Target, the Tn3 transposase DDE domain-containing protein from Gammaproteobacteria (possibly one domain of it): MLDLYKQIPPTRITDLLLEVDAATGFTEAFTHLRTGAPCADRIGLMNVILAEGINLGLRKMADATNTHTFWELIRIGRWHVEGEAYDRALAMVVEASASSDGQFLLQTR
Binder, a 79-residue minibinder, as it stands at the start: DDDDDDDEFQRALESAVSSGSSSDFLRAASLFQRASRRSRDPNLSKRRKLFALALLFRAAPDPEGREEYRSQAREIRRQ

The two are predicted to dock like this:
């Protein structure tokens, strides 16, 4: 069914994030504000990160992916996605590039 | 943020993912980095930095490009 519609650009873009996460572990930075546990729903987390990063919004992301409801994405964003989590995630990508001979960060102009 | 920038983000990401070419990933990374610097919302700025990093990671898989990006990564972390 999904292949017939050919409507998976957001899922292909989250595959990019999955590839980076496999190398860096950056999604572990998005810990639950109350429990400190990593987000158990990596795909949902990446959908939130993508939707917020391109200003798509969680409603449109939920409609586009059909894998998560709007409210599931809202919950993930509310409990796991904070500015300090992004700081930790950025640091993890930088550290992985140093450790694995990977190289990844924009700073330049 | 600018609506034109929002459409451009999605198109750049789709083009890079579809083509798999380093130049498309670098172009997309540059877009996100410029948008990050323009953002007045610090959380949006950080989200866009993460995308820029991810795209650079994907763009430079070989050893020769790694040192340049590693240096850039250290500098951004210091900020």
């Amino acid at each position: 069914m999904l292949d017939l519609y050919k409507q998976i650009p957001p899922t292909r873009i989250t595959d990019l994030l999955l590839e980076v996460d496999a190398a860096t572990g950056f999604t572990e930075a998005f810990t639950h504000l109350r429990t400190g546990a990593p987000c158990a729903d990596r795909i949902g987390l990446m959908n939130v990160i993508l939707a917020e990063g391109i200003n798509l919004g969680l409603r449109k992301m939920a409609d586009a992916t059909n894998t998560h409801t709007f409210w599931e994405l809202i919950r993930i964003g509310r409990w796991h996605v904070e500015g300090e989590a992004y700081d930790r995630a950025l640091a993890m990508v930088v550290e992985a590039s140093a450790s694995s001979d990977g190289q990844f960060l924009l700073q330049t102009r | 943020d600018d609506d034109d920038d929002d459409d451009e983000f999605q198109r750049a990401l789709e083009s890079a993912v579809s083509s798999g070419s380093s130049s498309d990933f670098l172009r997309a990374a540059s877009l996100f980095q410029r948008a990050s610097r323009r953002s007045r919302d610090p959380n949006l700025s950080k989200r866009r930095k993460l995308f820029a990093l991810a795209l650079l990671f994907r763009a430079a898989p070989d050893p020769e490009g790694r040192e340049e990006y590693r240096s850039q990564a250290r500098e951004i972390r210091r900020q």

The binder is a bundle of four helices, and it sits against several helices of the target. The target's site is largely greasy: Leu16, Leu17, Val20, Ala23 and Phe26 on one stretch, Ile49, Leu50 and Ile54 on another, and Tyr86, Leu90, Val93 and Val94 on a third. Acidic residues punctuate it, namely Glu19, Glu52, Asp87 and Asp101. In the starting model, the binder's helix 3 lies at the center of the contact, with helices 1, 2 and 4 adding to it.

Every structure and every outcome here comes from a structure prediction model; no assay has measured any of it. Each candidate carries one or two swaps and is compared with the parent sequence, meaning the best design so far.

Problem: Two swaps fall together on the binder's helix 3, arginine 47 to glutamate and leucine 50 to tyrosine. Does the interface accept them?

Solution: This candidate is far inferior by the score, and the parent sequence stays. In the parent, the binder's Arg47 forms a salt bridge with the target's Glu52 and touches Tyr86, while Leu50 nestles among Phe26, Tyr86 and Leu90. The candidate's placement is too uncertain to read contacts from. Glutamate 47 would probably set like charges against each other at Glu52, but the pair doesn't show which swap does the damage.

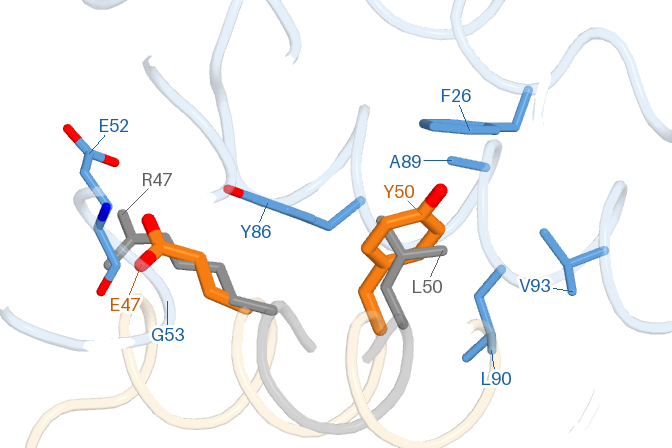
Close-up of arginine 47 to glutamate and leucine 50 to tyrosine, old side chains gray, new ones orange and target residues blue, including Glu52, Tyr86 and Leu90. In every panel, a dashed line is a polar contact in that particular model; a bond that most other predictions lack is treated as absent in the text.

Problem: Arginine 58 to serine shortens a charged side chain on helix 3. What does the interface make of it?

Solution: The calculation neither favors nor disfavors it, so the parent sequence is kept. Arg58 pairs with the target's Glu19 and lies on Leu16; Ser58 keeps only faint contact with either. The whole pose shifts, and the binder's Tyr69 now meets Glu19 and Ala23 while Arg70 also reaches Glu19. Arg66 loses Asp101 and Arg77 loses Val94. These new contacts may offset the lost salt bridge.

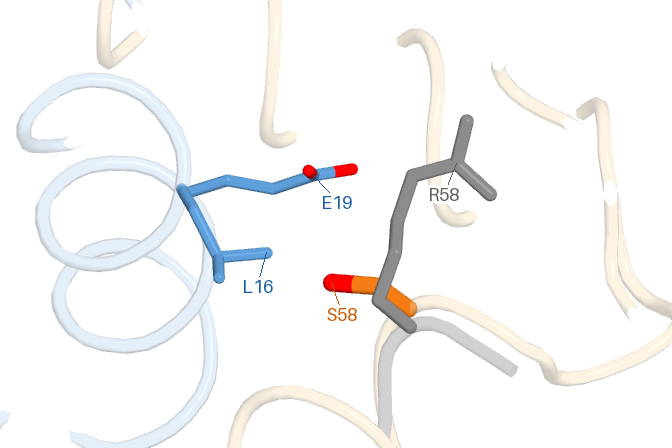
Close-up of arginine 58 to serine, with the target's Leu16 and Glu19.

Problem: Leucine 50 to asparagine puts a polar side chain at the middle of helix 3. Can this position be polar?

Solution: Predicted binding is far weaker, and leucine 50 stays in the parent sequence. The leucine sits against the target's Phe26, Tyr86 and Leu90, all of them greasy or aromatic. With asparagine, the model no longer settles on a reliable placement. The likely reason is that a polar amide is a poor match for such surroundings.

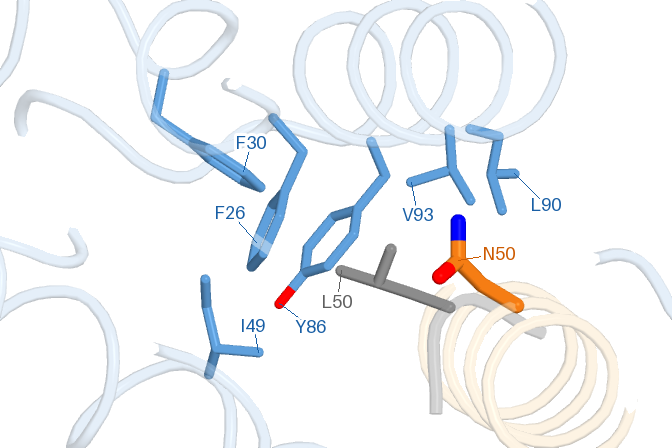
Close-up of leucine 50 to asparagine, laid onto the earlier design's pose, with the target's Phe26, Tyr86 and Leu90.

Problem: Phenylalanine 9 to leucine trades an aromatic ring on helix 1 for a smaller greasy side chain. Does the ring matter?

Solution: The swap is predicted to be harmless, but it brings no gain and is not adopted. Phe9 rests on the target's Ile54, and Leu9 makes no lasting contact there. The neighboring Gln10 touches Ile54 instead, which may make up for the loss, while Arg66 lets go of Asp101.

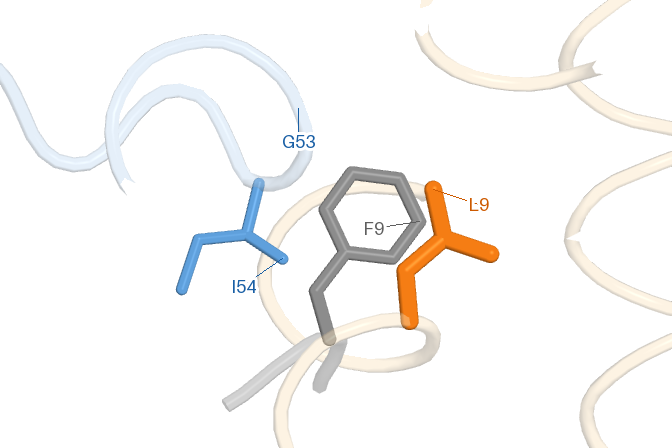
Close-up of phenylalanine 9 to leucine, with the target's Gly53 and Ile54.

Problem: Arginine 77 to histidine changes a residue near the end of helix 4. Is the long, charged side chain needed?

Solution: The candidate is level with the parent sequence by the score, and arginine 77 remains. The arginine lies along the target's Ala91 and Val94, whereas His77 keeps no steady contact. Arg66 also loses its touch on Asp101. Since losing these contacts costs nothing in the prediction, the arginine probably contributes little here.

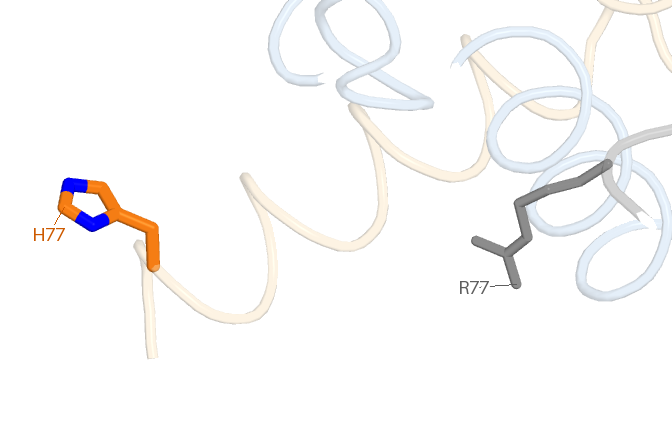
Close-up of arginine 77 to histidine, the old binder laid onto the new pose, with no target residue close enough to be drawn.

Problem: Tyrosine 69 to phenylalanine removes a single hydroxyl group from helix 4. Does the calculation notice?

Solution: Hardly: predicted binding is about as strong as before, and tyrosine 69 is retained. The tyrosine only grazes the target's Leu105, while Phe69 rests on Val93 and Ser97. The greasier ring finds more contact, yet this doesn't translate into a better prediction, and the contacts don't say why.

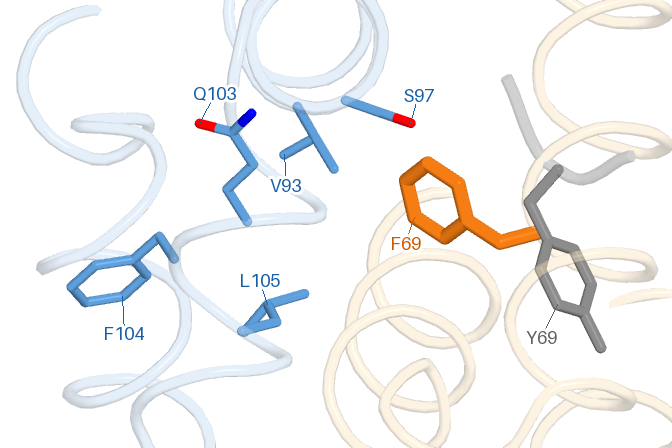
Close-up of tyrosine 69 to phenylalanine, with the target's Val93, Ser97 and Leu105.

Problem: Aspartate 6 to asparagine, at the start of helix 1, comes together with glutamate 75 to serine on helix 4. Does giving up two negative charges change the outcome?

Solution: The pair is predicted to bind about equally well, so neither swap is carried forward. Asp6 hydrogen-bonds to the target's Asn55, while Asn6 hydrogen-bonds to the backbone of Ile54. One polar contact appears to replace another. Position 75 has no steady contact with either residue, and Arg66 loses Asp101.

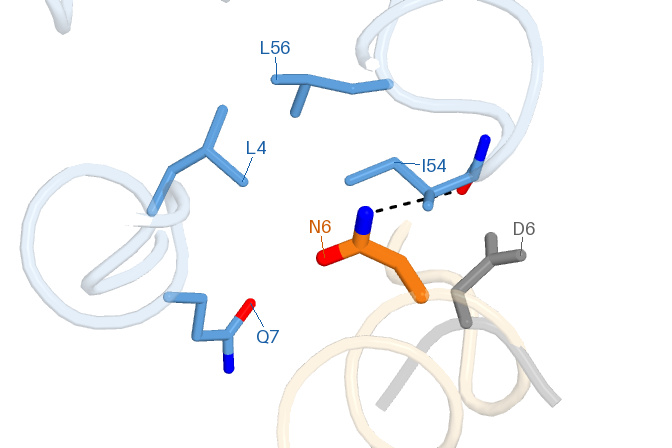
Close-up of aspartate 6 to asparagine, the old binder laid onto the new pose, with the target's Ile54 and Leu56.

Problem: Glutamate 68 to aspartate shortens an acidic side chain on helix 4 but keeps its charge. Is there any effect?

Solution: None to speak of by the score, and the parent sequence is unchanged. Neither the glutamate nor the aspartate holds a steady contact with the target, and no other contact changes. With the charge the same and no partner in reach, a flat result is unsurprising.

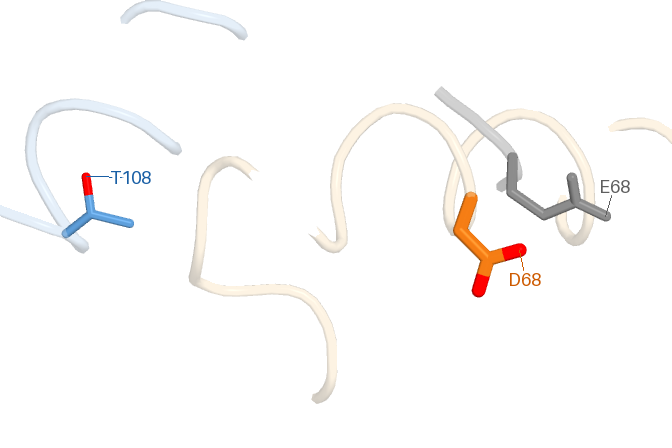
Close-up of glutamate 68 to aspartate, with the target's Thr108.

Problem: Glutamine 33 to lysine adds a positive charge on helix 2. Does the target respond to it?

Solution: The calculation rates the candidate on a par with the parent sequence, which stays in place. Residue 33 has no lasting contact before or after. The pose does shift, bringing Tyr69 onto the target's Glu19, Ala22 and Ala23, while Arg66 leaves Asp101 and Arg77 leaves Val94. Gains and losses may cancel, though the contacts don't show how the swap causes the shift.

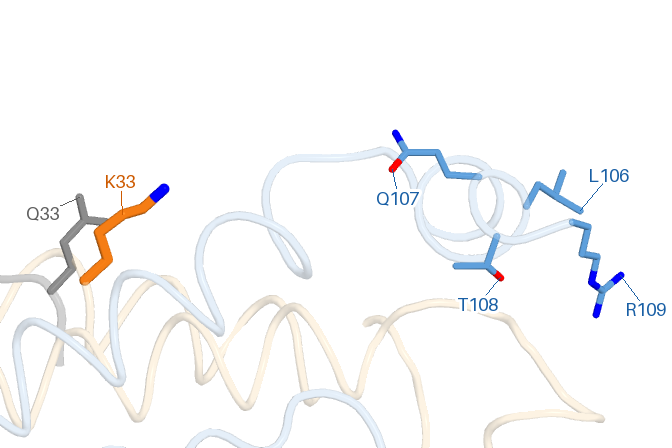
Close-up of glutamine 33 to lysine, with the target's Leu106, Gln107 and Thr108.

Problem: Leucine 50 to isoleucine keeps the side chain greasy and the same size, changing only its shape. Is that close enough?

Solution: It is not, according to the calculation, which strongly disfavors the swap; leucine 50 stays. The leucine's contacts with the target's Phe26, Tyr86 and Leu90 can't be followed into the candidate, because its pose is unreliable. Greasiness alone seems insufficient, and the branching of the side chain probably matters too.

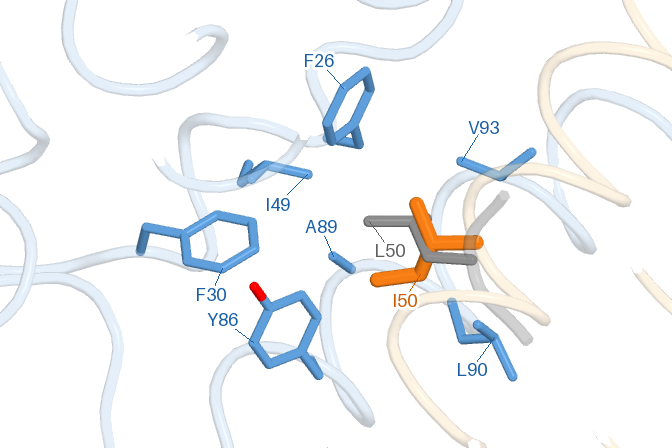
Close-up of leucine 50 to isoleucine, with the target's Phe26, Tyr86 and Leu90.

Problem: Alanine 54 to tryptophan places a very large side chain on helix 3, alongside alanine 73 to asparagine on helix 4. Is there room?

Solution: The pair is predicted to bind worse, and both alanines remain. Ala54 fits against the target's Val20, and Ala73 comes only lightly near Val94. The candidate yields no trustworthy pose. Tryptophan's bulk is a plausible culprit where alanine sits close to the target, but the two swaps aren't tested apart.

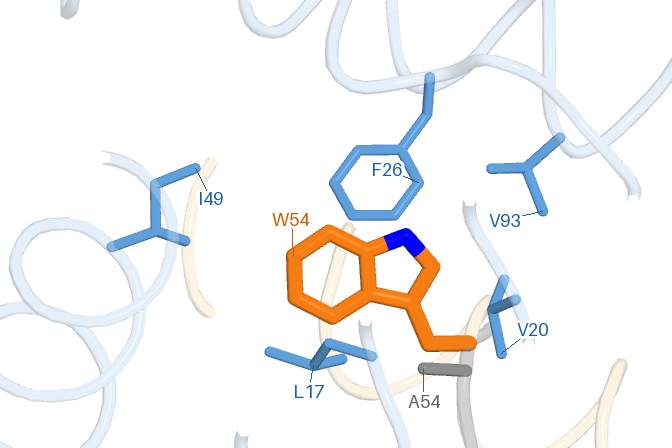
Close-up of alanine 54 to tryptophan, with the target's Leu17, Val20 and Phe26.

Problem: Leucine 13 to serine on helix 1 joins arginine 37 to methionine on helix 2. Can the interface spare these side chains?

Solution: Predicted binding is much weaker, so the parent sequence keeps both. Leu13 lies on the target's Ile13, while Arg37 has no steady contact. The candidate has no dependable placement. Replacing a greasy side chain with a small polar one opposite an isoleucine could explain the loss, though the share of each swap is unknown.

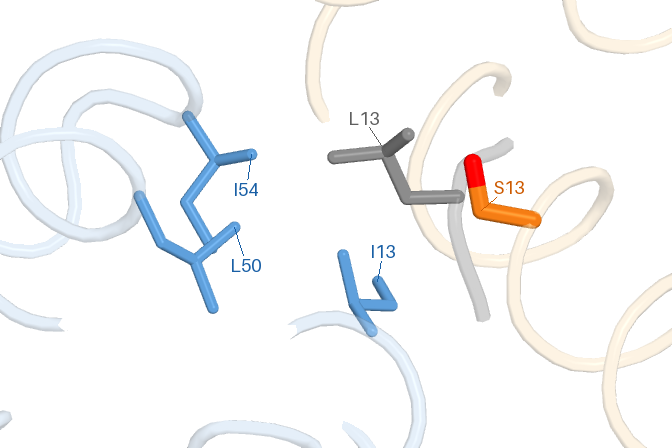
Close-up of leucine 13 to serine, with the target's Ile13, Leu50 and Ile54.

Problem: Arginine 77 to leucine returns to the end of helix 4, this time with a greasy side chain. Does it suit the target better than the arginine?

Solution: The candidate is superior by the score, and leucine 77 joins the parent sequence from here on. The arginine touches Ala91 and Val94; the leucine lies on Leu90 and Val94. The binder's Lys46 also gains a hydrogen bond to the backbone of Gly83, while Arg66 loses Asp101. A greasy side chain probably suits this greasy patch better than a charged one.

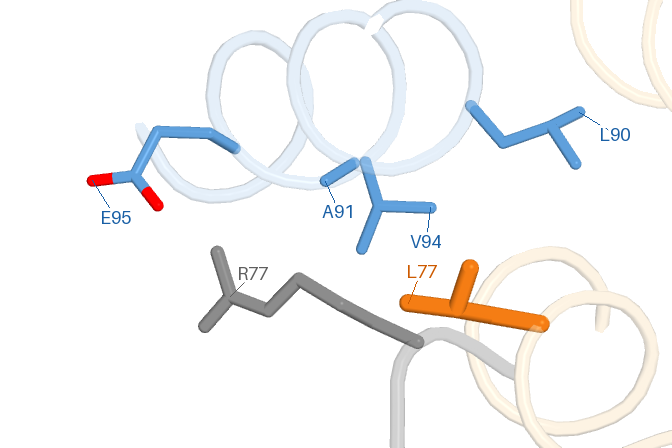
Close-up of arginine 77 to leucine, with the target's Leu90, Ala91 and Val94.

Problem: Arginine 66 to tryptophan and arginine 74 to glutamine remove two positive charges from helix 4. Is either charge missed?

Solution: Apparently not, as the pair is predicted to be harmless; it is no better either, and both arginines stay. Arg66 has slight contact with the target's Ser97, Ser99 and Ser100, while Trp66 settles on Ser97. Residue 74 stays at the fringe of Val94 throughout. Glu14 gains contact with Pro9, and Arg70 loses a hydrogen bond to the backbone of Ser97, so the changes may balance.

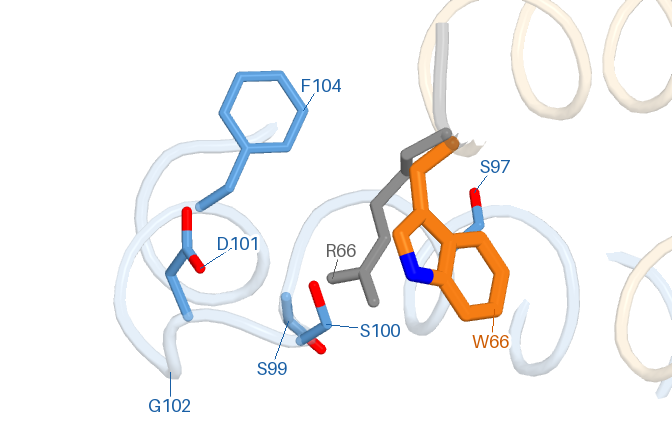
Close-up of arginine 66 to tryptophan, with the target's Ser97, Ser99 and Ser100.

Problem: Tyrosine 69 to phenylalanine comes up again, now beside leucine 77. Does the new neighbor alter the answer?

Solution: The calculation again sees no real difference, and the tyrosine is kept. Both rings rest on the target's Ser97. Elsewhere, Leu53 loses Val93 and Arg70 loses its hydrogen bond to the backbone of Ser97. The hydroxyl group seems dispensable in both parents.

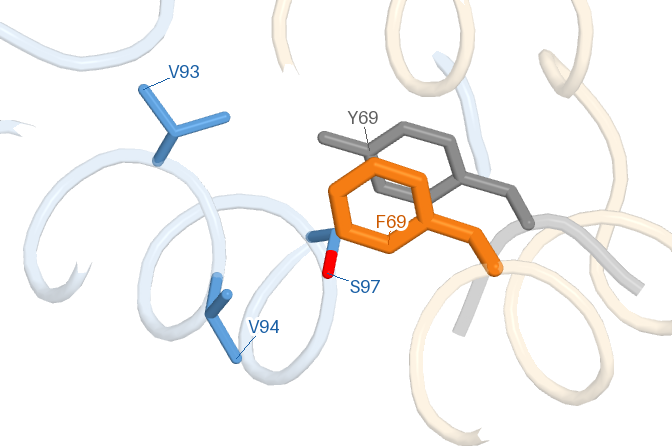
Close-up of tyrosine 69 to phenylalanine, with the target's Val93, Val94 and Ser97.

Problem: Leucine 50 to isoleucine is also repeated in the newer parent sequence. Does it fare differently here?

Solution: It is still predicted to be very harmful, and leucine 50 stays. The leucine has the same partners as before, Phe26, Tyr86 and Leu90, and the isoleucine version again has no reliable pose. The demand for leucine's particular shape seems to persist with leucine 77 in place.

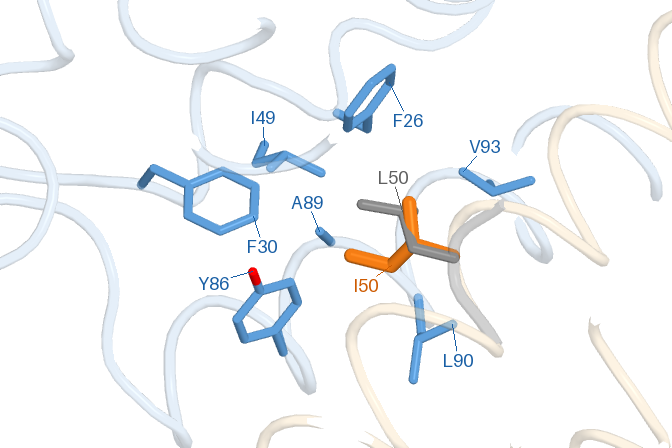
Close-up of leucine 50 to isoleucine in the newer parent, with the target's Phe26, Tyr86 and Leu90.

Problem: Leucine 44 to arginine on helix 3 and glutamate 67 to arginine on helix 4 arrive together. What do two added arginines do?

Solution: The calculation favors the pair, and both swaps enter the parent sequence. The contacts don't explain why. Leu44 only brushes the target's Glu52, Glu67 touches nothing steadily, and neither arginine makes a lasting contact. Arg70 even loses its hydrogen bond to the backbone of Ser97. Which swap helps, or whether both do, remains open.

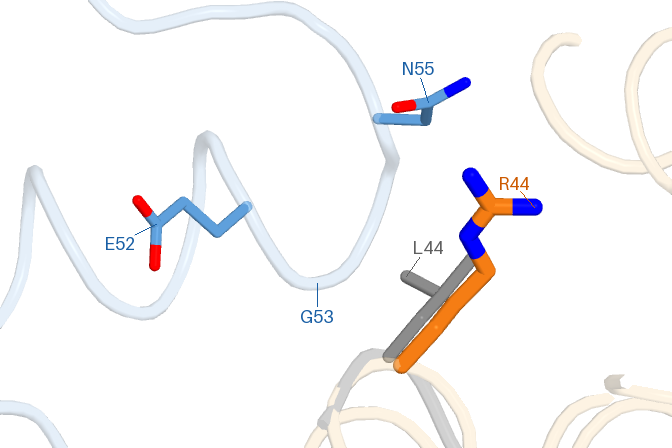
Close-up of leucine 44 to arginine, with the target's Glu52, Gly53 and Asn55.

Problem: Aspartate 6 to serine gives the start of helix 1 a small, neutral, polar side chain. How does it compare with the aspartate?

Solution: The serine is predicted to bind better and is carried forward. Asp6 hydrogen-bonds to the target's Asn55; Ser6 hydrogen-bonds to the backbone of Ile54. Two more hydrogen bonds appear, from the backbone of the binder's Asp4 to Asn55 and from Ser18 to Arg12. These extra bonds may be what counts, since asparagine 6 also reached the backbone of Ile54 without a gain, albeit in an earlier parent and beside another swap.

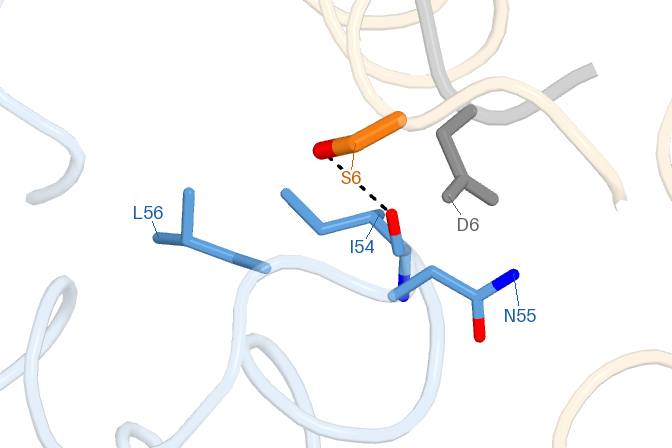
Close-up of aspartate 6 to serine, with the target's Ile54, Asn55 and Leu56.

Problem: Phenylalanine 9 to leucine returns on helix 1, now with valine 17 to threonine. Does helix 1 tolerate both?

Solution: This candidate is far inferior by the score, and the parent sequence stands. Phe9 lies on the target's Ile54, where Leu9 has only marginal contact. Val17 sits on Leu16, while Thr17 moves to Arg12 and Ile13. Arg47 gains Gly53, but the hydrogen bonds from Asp4 and Ser18 disappear. Leucine 9 alone was harmless in the first parent, so suspicion falls on the more polar threonine or on the combination.

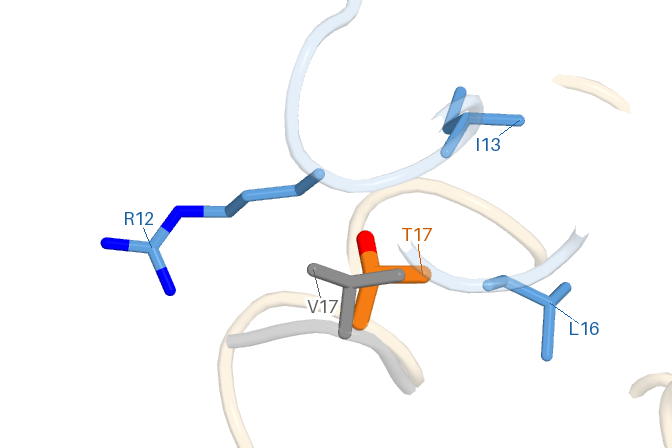
Close-up of valine 17 to threonine, with the target's Arg12, Ile13 and Leu16.

The best design overall carries four swaps: aspartate 6 to serine, leucine 44 to arginine, glutamate 67 to arginine and arginine 77 to leucine. It is predicted to bind far better than the starting binder: DDDDDSDEFQRALESAVSSGSSSDFLRAASLFQRASRRSRDPNRSKRRKLFALALLFRAAPDPEGRREYRSQAREILRQ

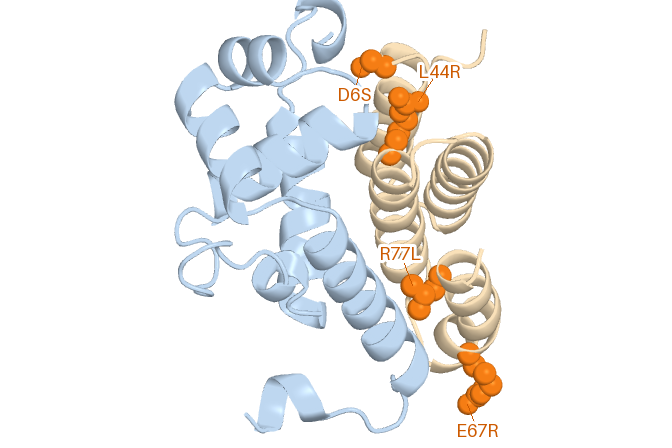
The whole final complex, target pale blue and binder pale orange, with the side chains that differ from the start as orange spheres.

What does this target want from a binder? Above all, the predictions favor a leucine at position 50, set among the target's Phe26, Tyr86 and Leu90. Asparagine and isoleucine each fail there on their own, and tyrosine fails alongside another swap. Position 77 favors a greasy leucine against Leu90 and Val94; arginine and histidine do less well. Position 6 favors a small, neutral serine over aspartate, while asparagine, tested only with a second swap, shows no gain.

Other lessons are less certain because swaps came in pairs. It looks wise to keep position 13 greasy, position 54 small and position 17 as valine, and to keep a positive charge at position 47 facing Glu52. Arginines at 44 and 67 help as a pair, for reasons the contacts don't reveal. Lys46 beside Asp87, and Phe51 and Phe57 in greasy surroundings, look well matched in the model but were never varied.

Some contacts matter less than they appear to. Arg58 pairs with Glu19, yet serine costs nothing there, and position 69 takes tyrosine or phenylalanine equally. For this target, the predictions favor spending effort on the greasy center and avoiding polar or misshapen side chains there.